Mutants of a minibinder against a bacterial gamma-butyrobetaine hydroxylase-like domain

The target was a bacterial gamma-butyrobetaine hydroxylase-like N-terminal domain-containing protein.

Target sequence: MRLEPTNVQQIGNELAIRWNDGTESYFDLEILRRACPCAACGGEPDVLGNISRPNTTYSPESFALAGFDMVGGYALQPHWRDGHNTGIYSFQYLRRLAEAGLSKQLG

Starting binder sequence: SPPMSRREGLRFIDESEEQLLQMLRNGFSLLVLLRATRRIVEELARRMRRLASEFRRAFREFERRVRGASREEFRRALEEHMEELRRIARKEPQ

In silico complex, binder last:
Amino acid sequence: MRLEPTNVQQIGNELAIRWNDGTESYFDLEILRRACPCAACGGEPDVLGNISRPNTTYSPESFALAGFDMVGGYALQPHWRDGHNTGIYSFQYLRRLAEAGLSKQLG
Amino acid sequence: SPPMSRREGLRFIDESEEQLLQMLRNGFSLLVLLRATRRIVEELARRMRRLASEFRRAFREFERRVRGASREEFRRALEEHMEELRRIARKEPQ
């Protein structure tokens, strides 16, 4: 079964996803932004294999959504209020983020 | 975030309730709905600071009430909780 969301909904400063396997994920928008997989945010390996991350300057708008699109039935593309929209978060990637414990906002 | 007036607080509560009820209809788990409700209460507490302890007390009562609740019991408790939040918010000066 291909992993797909059955519902994607913003509530407050989080994004909630219900998956077609009946499980659920939620992401703090700041954490989601900092995990943006595009080359401008994620960096590229150097000649020694180390990931050199760019020095990205964030504003409060960097962590707020203007909207999002579904891409080709396999990914989510957020549109951040700072104008950044180059991040294509595959559903597999989102599942991996959720499994890595991105719900650490519960204290 | 700037402080909310009484009117802004009541509007935030109304909009939040609509979103929570939509999540309930869309099949999100009660655990996710409880988490979302807690974050709404914390936003109210942050932006209507004088009323923060009352908002948090109301949420603790709601949280206790919904332990082990069915979806229907959760819905009823949620609607009553949101009405209590409105009652508290009306204490803010206009």
């Amino acid at each position: 079964m291909r992993l797909e969301p059955t519902n994607v909904q913003q509530i407050g400063n989080e994004l909630a996803i219900r998956w077609n396997d009946g499980t659920e994920s939620y992401f703090d928008l700041e954490i989601l932004r900092r995990a943006c997989p595009c080359a401008a945010c994620g960096g590229e390996p150097d000649v020694l294999g180390n990931i050199s991350r760019p020095n990205t300057t964030y504003s409060p708008e960097s962590f707020a959504l203007a909207g999002f699109d579904m891409v080709g039935g396999y990914a989510l593309q957020p549109h951040w209020r700072d104008g950044h929209n180059t991040g294509i978060y595959s559903f597999q990637y989102l599942r991996r983020l959720a499994e890595a414990g991105l719900s650490k906002q519960l204290g | 975030s700037p402080p909310m007036s009484r009117r802004e607080g009541l509007r935030f509560i109304d909009e939040s309730e609509e979103q929570l009820l939509q999540m309930l209809r869309n099949g999100f788990s009660l655990l996710v709905l409880l988490r979302a409700t807690r974050r709404i209460v914390e936003e109210l507490a942050r932006r209507m600071r004088r009323l923060a302890s009352e908002f948090r007390r109301a949420f603790r009562e709601f949280e206790r009430r919904v332990r082990g609740a069915s979806r229907e019991e959760f819905r009823r408790a949620l609607e009553e909780h949101m009405e209590e939040l409105r009652r508290i918010a009306r204490k803010e000066p206009q």

All structures and outcomes described here were computed rather than measured.

The first mutant carried M23A in binder helix 1, where methionine had rested against target Gln9 and Ile11. Its binding was expected to be stronger than that of the starting design, and it became the current lead. Ala23 still touched Ile11 and made a backbone hydrogen bond with Gln9, which also gained a hydrogen bond from binder Asn26. The compact, helix-favoring alanine may have let the helix settle closer to the target strand.

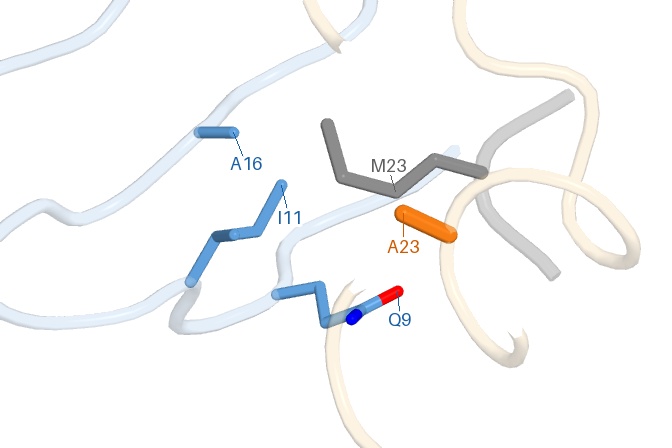
M23A with target Gln9, Ile11 and Ala16, showing the old side chain in gray, the new one in orange and target residues in blue. Each close-up shows one of several predicted models, with close polar atoms joined by dashes; only those that persist from model to model count as bonds in the text.

R39T replaced a helix 2 arginine that lay against target Glu14 and formed salt bridges with Glu14 and Asp28. Carrying it, the binder was predicted to bind like the current lead, so Arg39 was retained. Thr39 only grazed Glu14 and formed neither bridge, suggesting that these charge pairs contributed little overall.

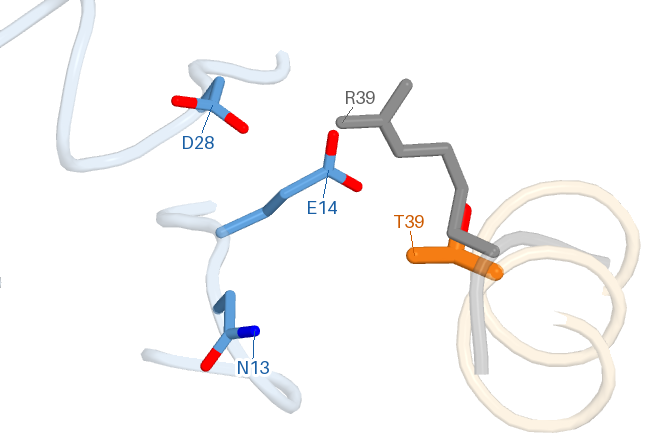
R39T with target Asn13, Glu14 and Asp28.

R39K exchanged the same doubly bridging arginine for a shorter positive side chain. The modeled complex suggested no change in binding, and the current lead stood. Lys39 kept the packing and salt bridge with target Glu14 but lost the bridge to Asp28, which again appeared dispensable.

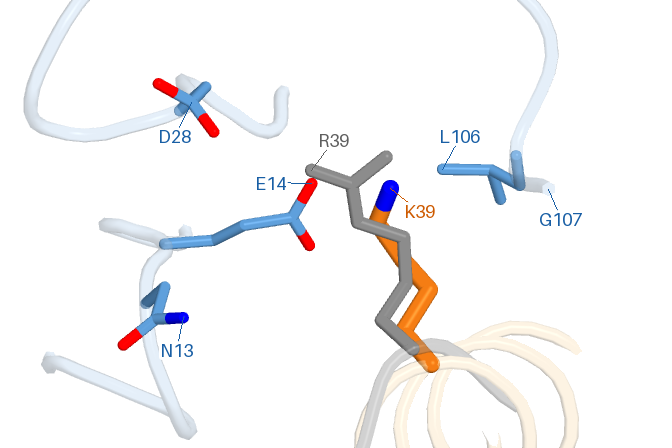
R39K with target Asn13, Glu14, Asp28 and Leu106.

S29E altered the loop between binder helices 1 and 2, where serine held target Glu24 through both backbone and side-chain hydrogen bonds. The prediction was a large regression from the current lead, and the mutation was dropped. The mutant could not be placed reliably on the target. A longer side chain may have been unable to reproduce the close hydrogen bonding of serine.

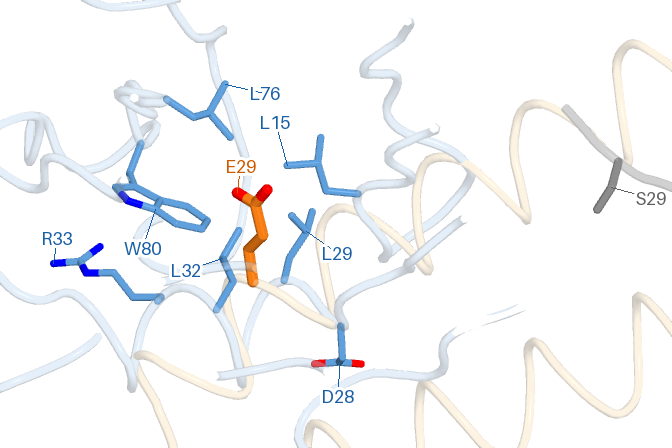
S29E laid onto the earlier design's pose, with target residues including Leu15, Asp28 and Arg33.

S29K put a positive charge in place of the same serine, the partner of target Glu24. Binding was expected to be far weaker than that of the current lead, so Ser29 stayed. Again, no dependable binding arrangement emerged. Since both charges fared badly, the site probably depended on the size and hydroxyl geometry of serine more than on electrostatics.

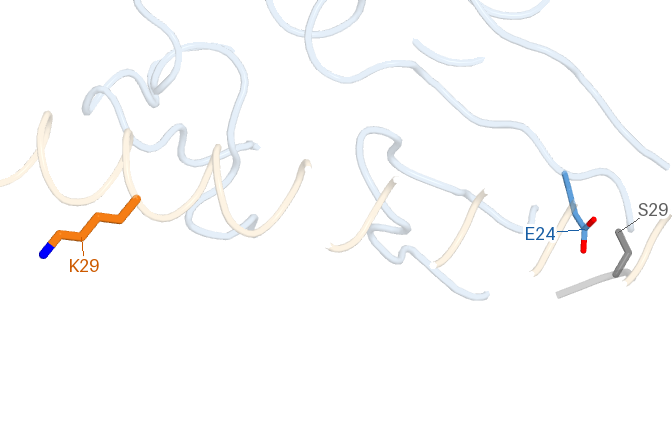
S29K laid onto the earlier design's pose, with target Glu24.

A23S added a hydroxyl to the helix 1 alanine that touched target Ile11 and shared a backbone hydrogen bond with Gln9. With this mutation, the binder was predicted to bind far worse than the current lead, and Ala23 was kept. Its position on the target was too uncertain to assign contacts. Burying a polar group or destabilizing the helix could have been responsible.

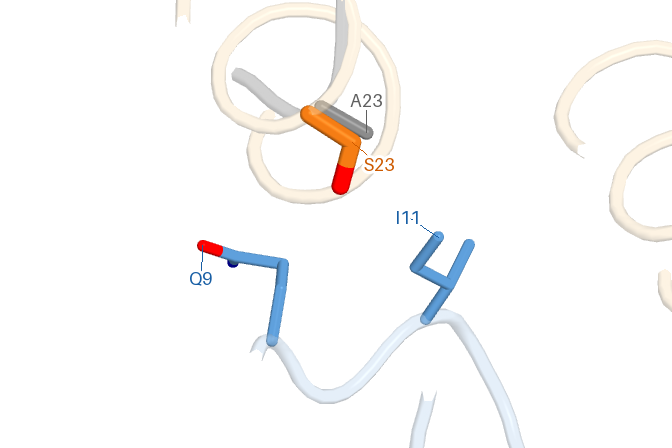
A23S with target Gln9 and Ile11.

Q19Y replaced a helix 1 glutamine that leaned on target Ile11, hydrogen-bonded to the Gly12 backbone and made a backbone hydrogen bond with Gln9. The model suggested looser binding than for the current lead, and the mutant was set aside. Tyr19 kept only the Gln9 bond, while binder Leu20 and Val32 lost contact with target Ile11 and Glu24, respectively. The rigid ring probably could not substitute for a flexible amide reaching the target backbone.

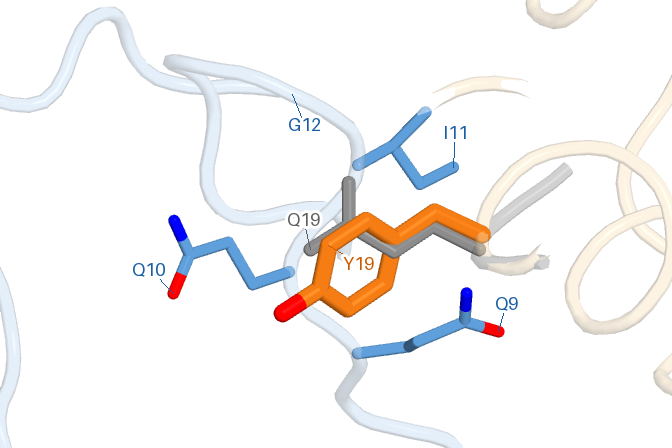
Q19Y with target Gln9, Gln10, Ile11 and Gly12.

L31R and R35Y were introduced together in helix 2. Leu31 had no consistent target contact, whereas Arg35 formed a salt bridge with target Glu14 and lay against Tyr26. The computed result was an improvement, and the double mutant became the current lead. Arg31 reached target Leu106, Tyr35 met target Tyr26, Lys104 and Leu106, and binder Ala36 also came against Tyr26. An aromatic ring may have suited this partly nonpolar surface, although the effects of the two mutations could not be separated.

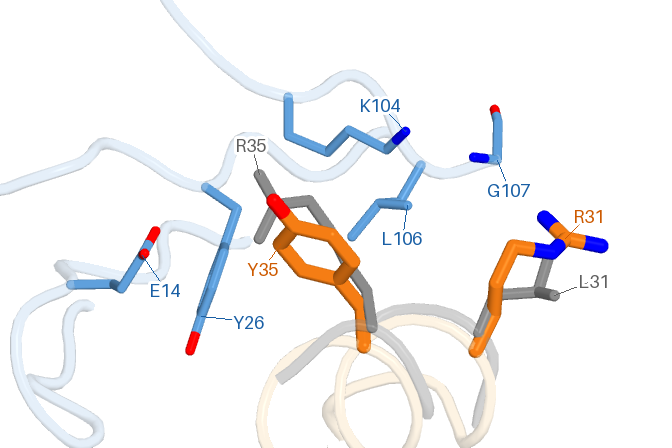
L31R and R35Y with target Glu14, Tyr26, Lys104 and Leu106.

V32M lengthened a helix 2 side chain that touched target Glu24, Tyr26 and Leu106. This mutant was expected to bind more strongly than the current lead, which it replaced. Met32 added contact with target Ser25. Elsewhere, binder Phe12 met target Gly12, binder Arg39 met Tyr26 and binder Glu43 hydrogen-bonded to target Asn13, although binder Tyr35 left Leu106. Removing the branched valine may have allowed the helices to sit differently.

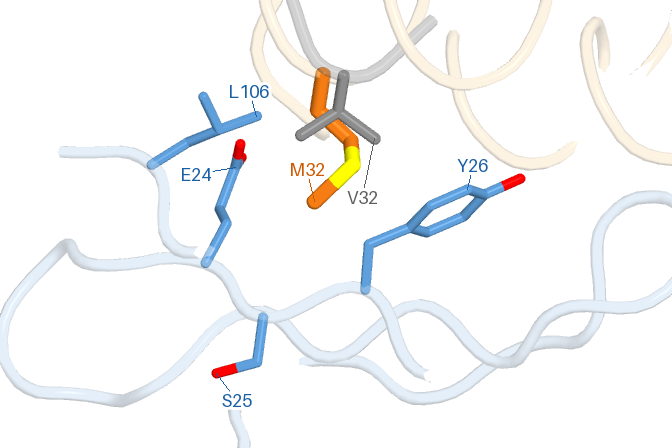
V32M with target Glu24, Ser25, Tyr26 and Leu106.

F12Y added a hydroxyl to the helix 1 ring resting on target Gly12. The resulting binder was predicted to bind like the current lead, and Phe12 remained. Tyr12 merely brushed target Gly12 and Asn13, while binder Met32 and Arg39 lost contact with target Ser25 and Tyr26, respectively. The lost contacts therefore seemed to matter little.

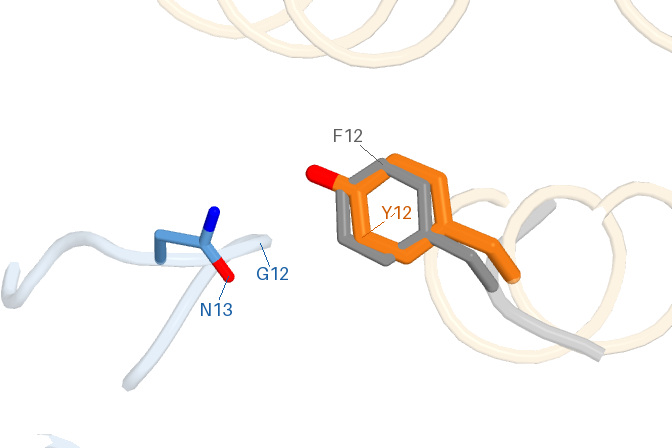
F12Y with target Gly12 and Asn13.

F28Y made the same chemical change in the binder loop, where phenylalanine covered target Asn7, Gln9, Ala16, Ile17 and Arg18. The modeled complex indicated tighter binding, making this mutant the current lead. Tyr28 preserved those contacts, reached target Glu24, and hydrogen-bonded to the Asn7 side chain and the backbones of Asn7, Ala16 and Arg18. Binder Gly27 also gained a backbone hydrogen bond with Arg18. The hydroxyl probably satisfied polar groups on the target strands without disturbing the ring's fit.

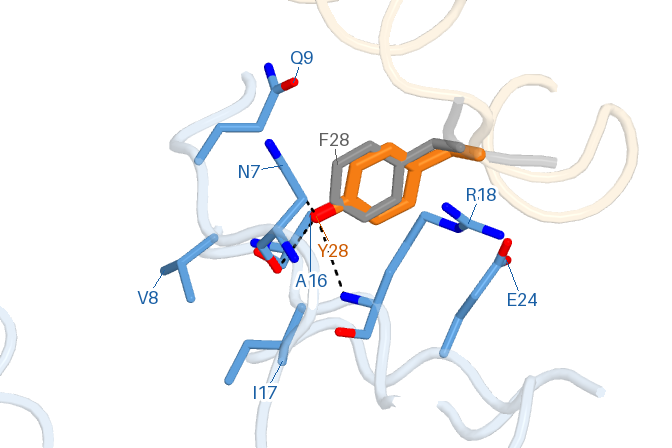
F28Y with target Asn7, Gln9, Ala16, Ile17, Arg18 and Glu24.

A23H introduced a polar ring at the helix 1 alanine, which at this stage shared a backbone hydrogen bond with target Gln9. Predicted binding fell far below that of the current lead, and the mutation was discarded. No reliable complex was obtained. Histidine may have been too bulky and too polar for this close approach to the target.

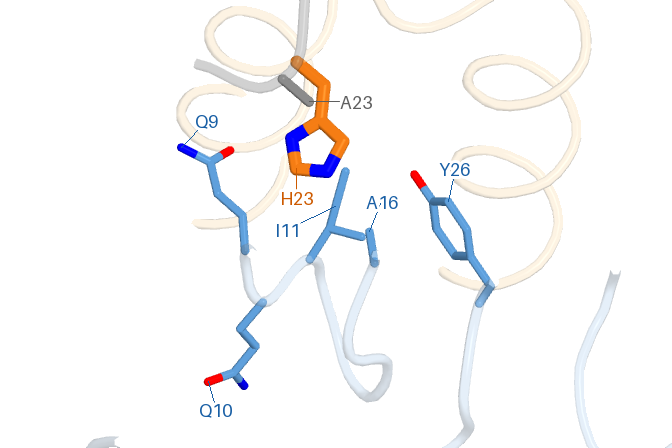
A23H with target Gln9, Ile11, Ala16 and Tyr26.

L20M replaced a helix 1 leucine lying against target Ile11. Binding was expected to be on par with that of the current lead, so Leu20 was retained. Met20 made the same contact, suggesting that either nonpolar side chain could cover this part of the strand.

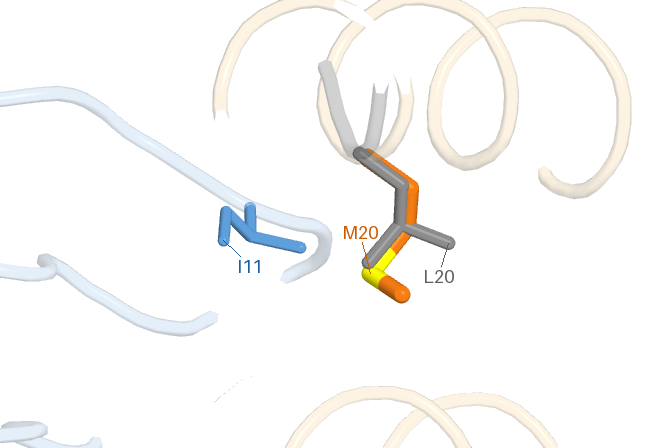
L20M with target Ile11.

A23I placed a branched, nonpolar side chain at the alanine that was backbone-bonded to target Gln9. Carrying it, the binder was computed to bind far worse than the current lead, and alanine again stayed. Ile23 touched target Gln9 and Ile11, and binder Ile40 reached Ile11, but the backbone bond disappeared. Binder Phe12, Gln19 and Tyr28 also lost packing against target Gly12, Gln10 and Gln9, respectively. Bulk close to the backbone may have wedged helix 1 away from the strand.

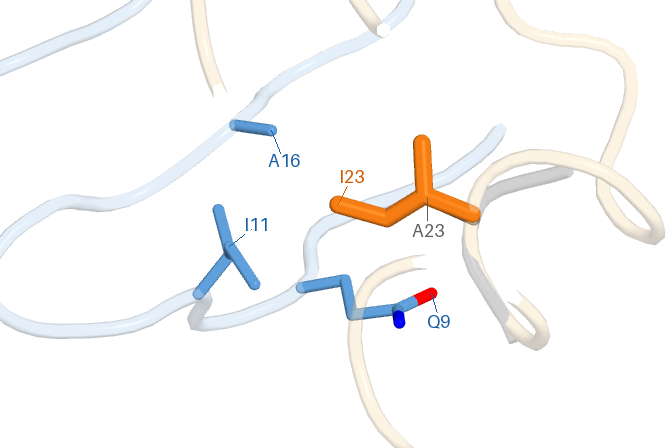
A23I with target Gln9, Ile11 and Ala16.

M32G removed the helix 2 side chain that spanned target Glu24, Ser25, Tyr26 and Leu106. The model suggested that this tightened binding, and the mutant became the current lead. Gly32 made only marginal contact with Glu24, Tyr26 and Leu106. Binder Ala23 regained target Ile11, while binder Ala36 lost Tyr26. The contacts did not readily explain the gain, but they argued against methionine's extra packing as the source of its advantage over valine.

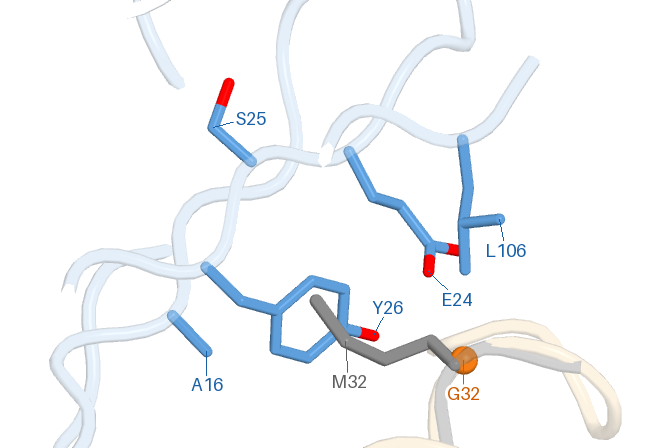
M32G with target Glu24, Ser25, Tyr26 and Leu106.

Q22G and G27N were tested together. Gln22 in helix 1 had touched target Gln9, and Gly27 in the loop had made a backbone hydrogen bond with target Arg18. The prediction showed no change from the current lead, and neither mutation was kept. Gly22 scarcely reached Gln9, while Asn27 preserved the backbone bond. Binder Asn26 lost its bonds to Gln9 and Arg18, and Ala23 left target Ile11. A new hydrogen bond from binder Tyr35 to target Glu14 and packing of Glu43 against target Asn13 may have compensated.

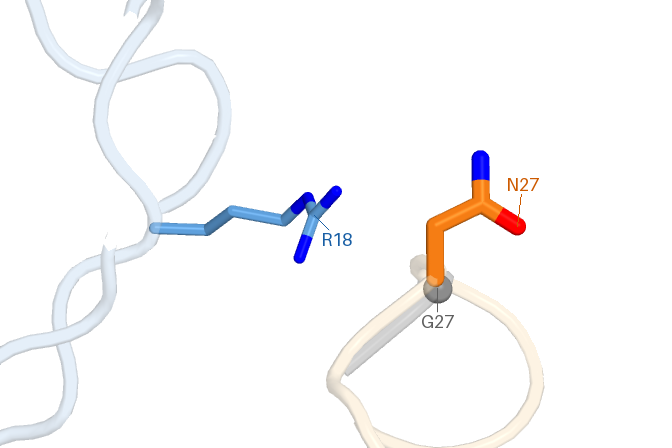
G27N with target Arg18.

R39I substituted a nonpolar residue for the helix 2 arginine bridging target Glu14 and Asp28. Binding was expected to match that of the current lead, which stayed in place. Ile39 lay against Glu14 without either salt bridge, and binder Glu43 lost its bond to target Asn13. Binder Tyr35 gained packing and a hydrogen bond with Glu14, and Ala36 regained target Tyr26. As with threonine, a positive charge seemed unnecessary here.

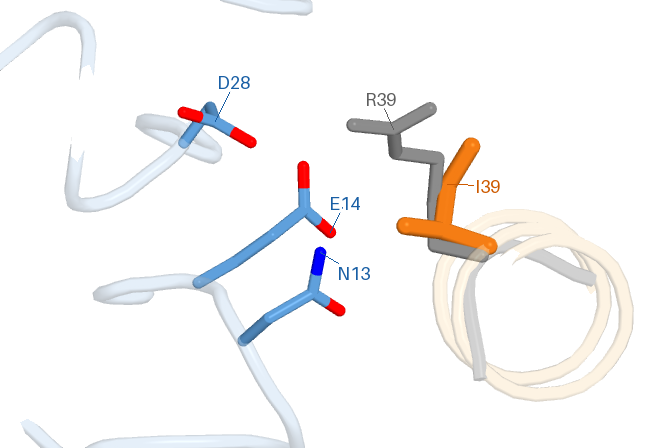
R39I with target Asn13, Glu14 and Asp28.

The best design was the one reached with M32G, which differed from the start by M23A, F28Y, L31R, V32G and R35Y. It was predicted to bind far better than the starting design, and its interface was modeled with confidence.

Final binder sequence: SPPMSRREGLRFIDESEEQLLQALRNGYSLRGLLYATRRIVEELARRMRRLASEFRRAFREFERRVRGASREEFRRALEEHMEELRRIARKEPQ

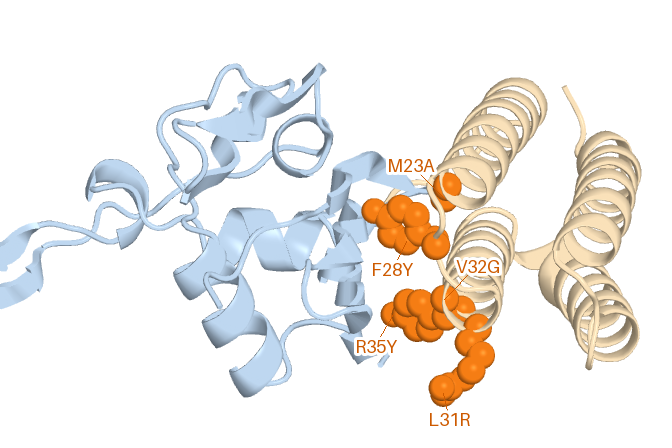
The final complex, with the target in pale blue, the binder in pale orange and side chains that differ from the start as orange spheres.

Overall, the predictions favored a binder whose first helix and following loop fitted closely against the target strands. Alanine was preferred at binder position 23, facing target Gln9 and Ile11. Methionine was poorer and serine, histidine and isoleucine were far poorer, so small size alone was not enough. Also favored were Gln19, whose amide reached the target Gly12 backbone, Tyr28, which combined aromatic packing with hydrogen bonds around target Asn7, Ala16 and Arg18, and Ser29, whose short hydroxyl side chain engaged target Glu24. Tyrosine at 19 and long charged residues at 29 were changes to avoid.

In helix 2, the predictions favored glycine over methionine, and methionine over valine, at position 32. They also favored the pairing of Arg31 with Tyr35, although only the tyrosine, against target Tyr26 and Lys104, remained a steady contact in the final complex. Binder positions 12 and 20 accepted similar side chains, and position 39 tolerated polar, charged and nonpolar replacements, so its salt bridges appeared far less important to preserve than the fit at positions 19, 23, 28 and 29.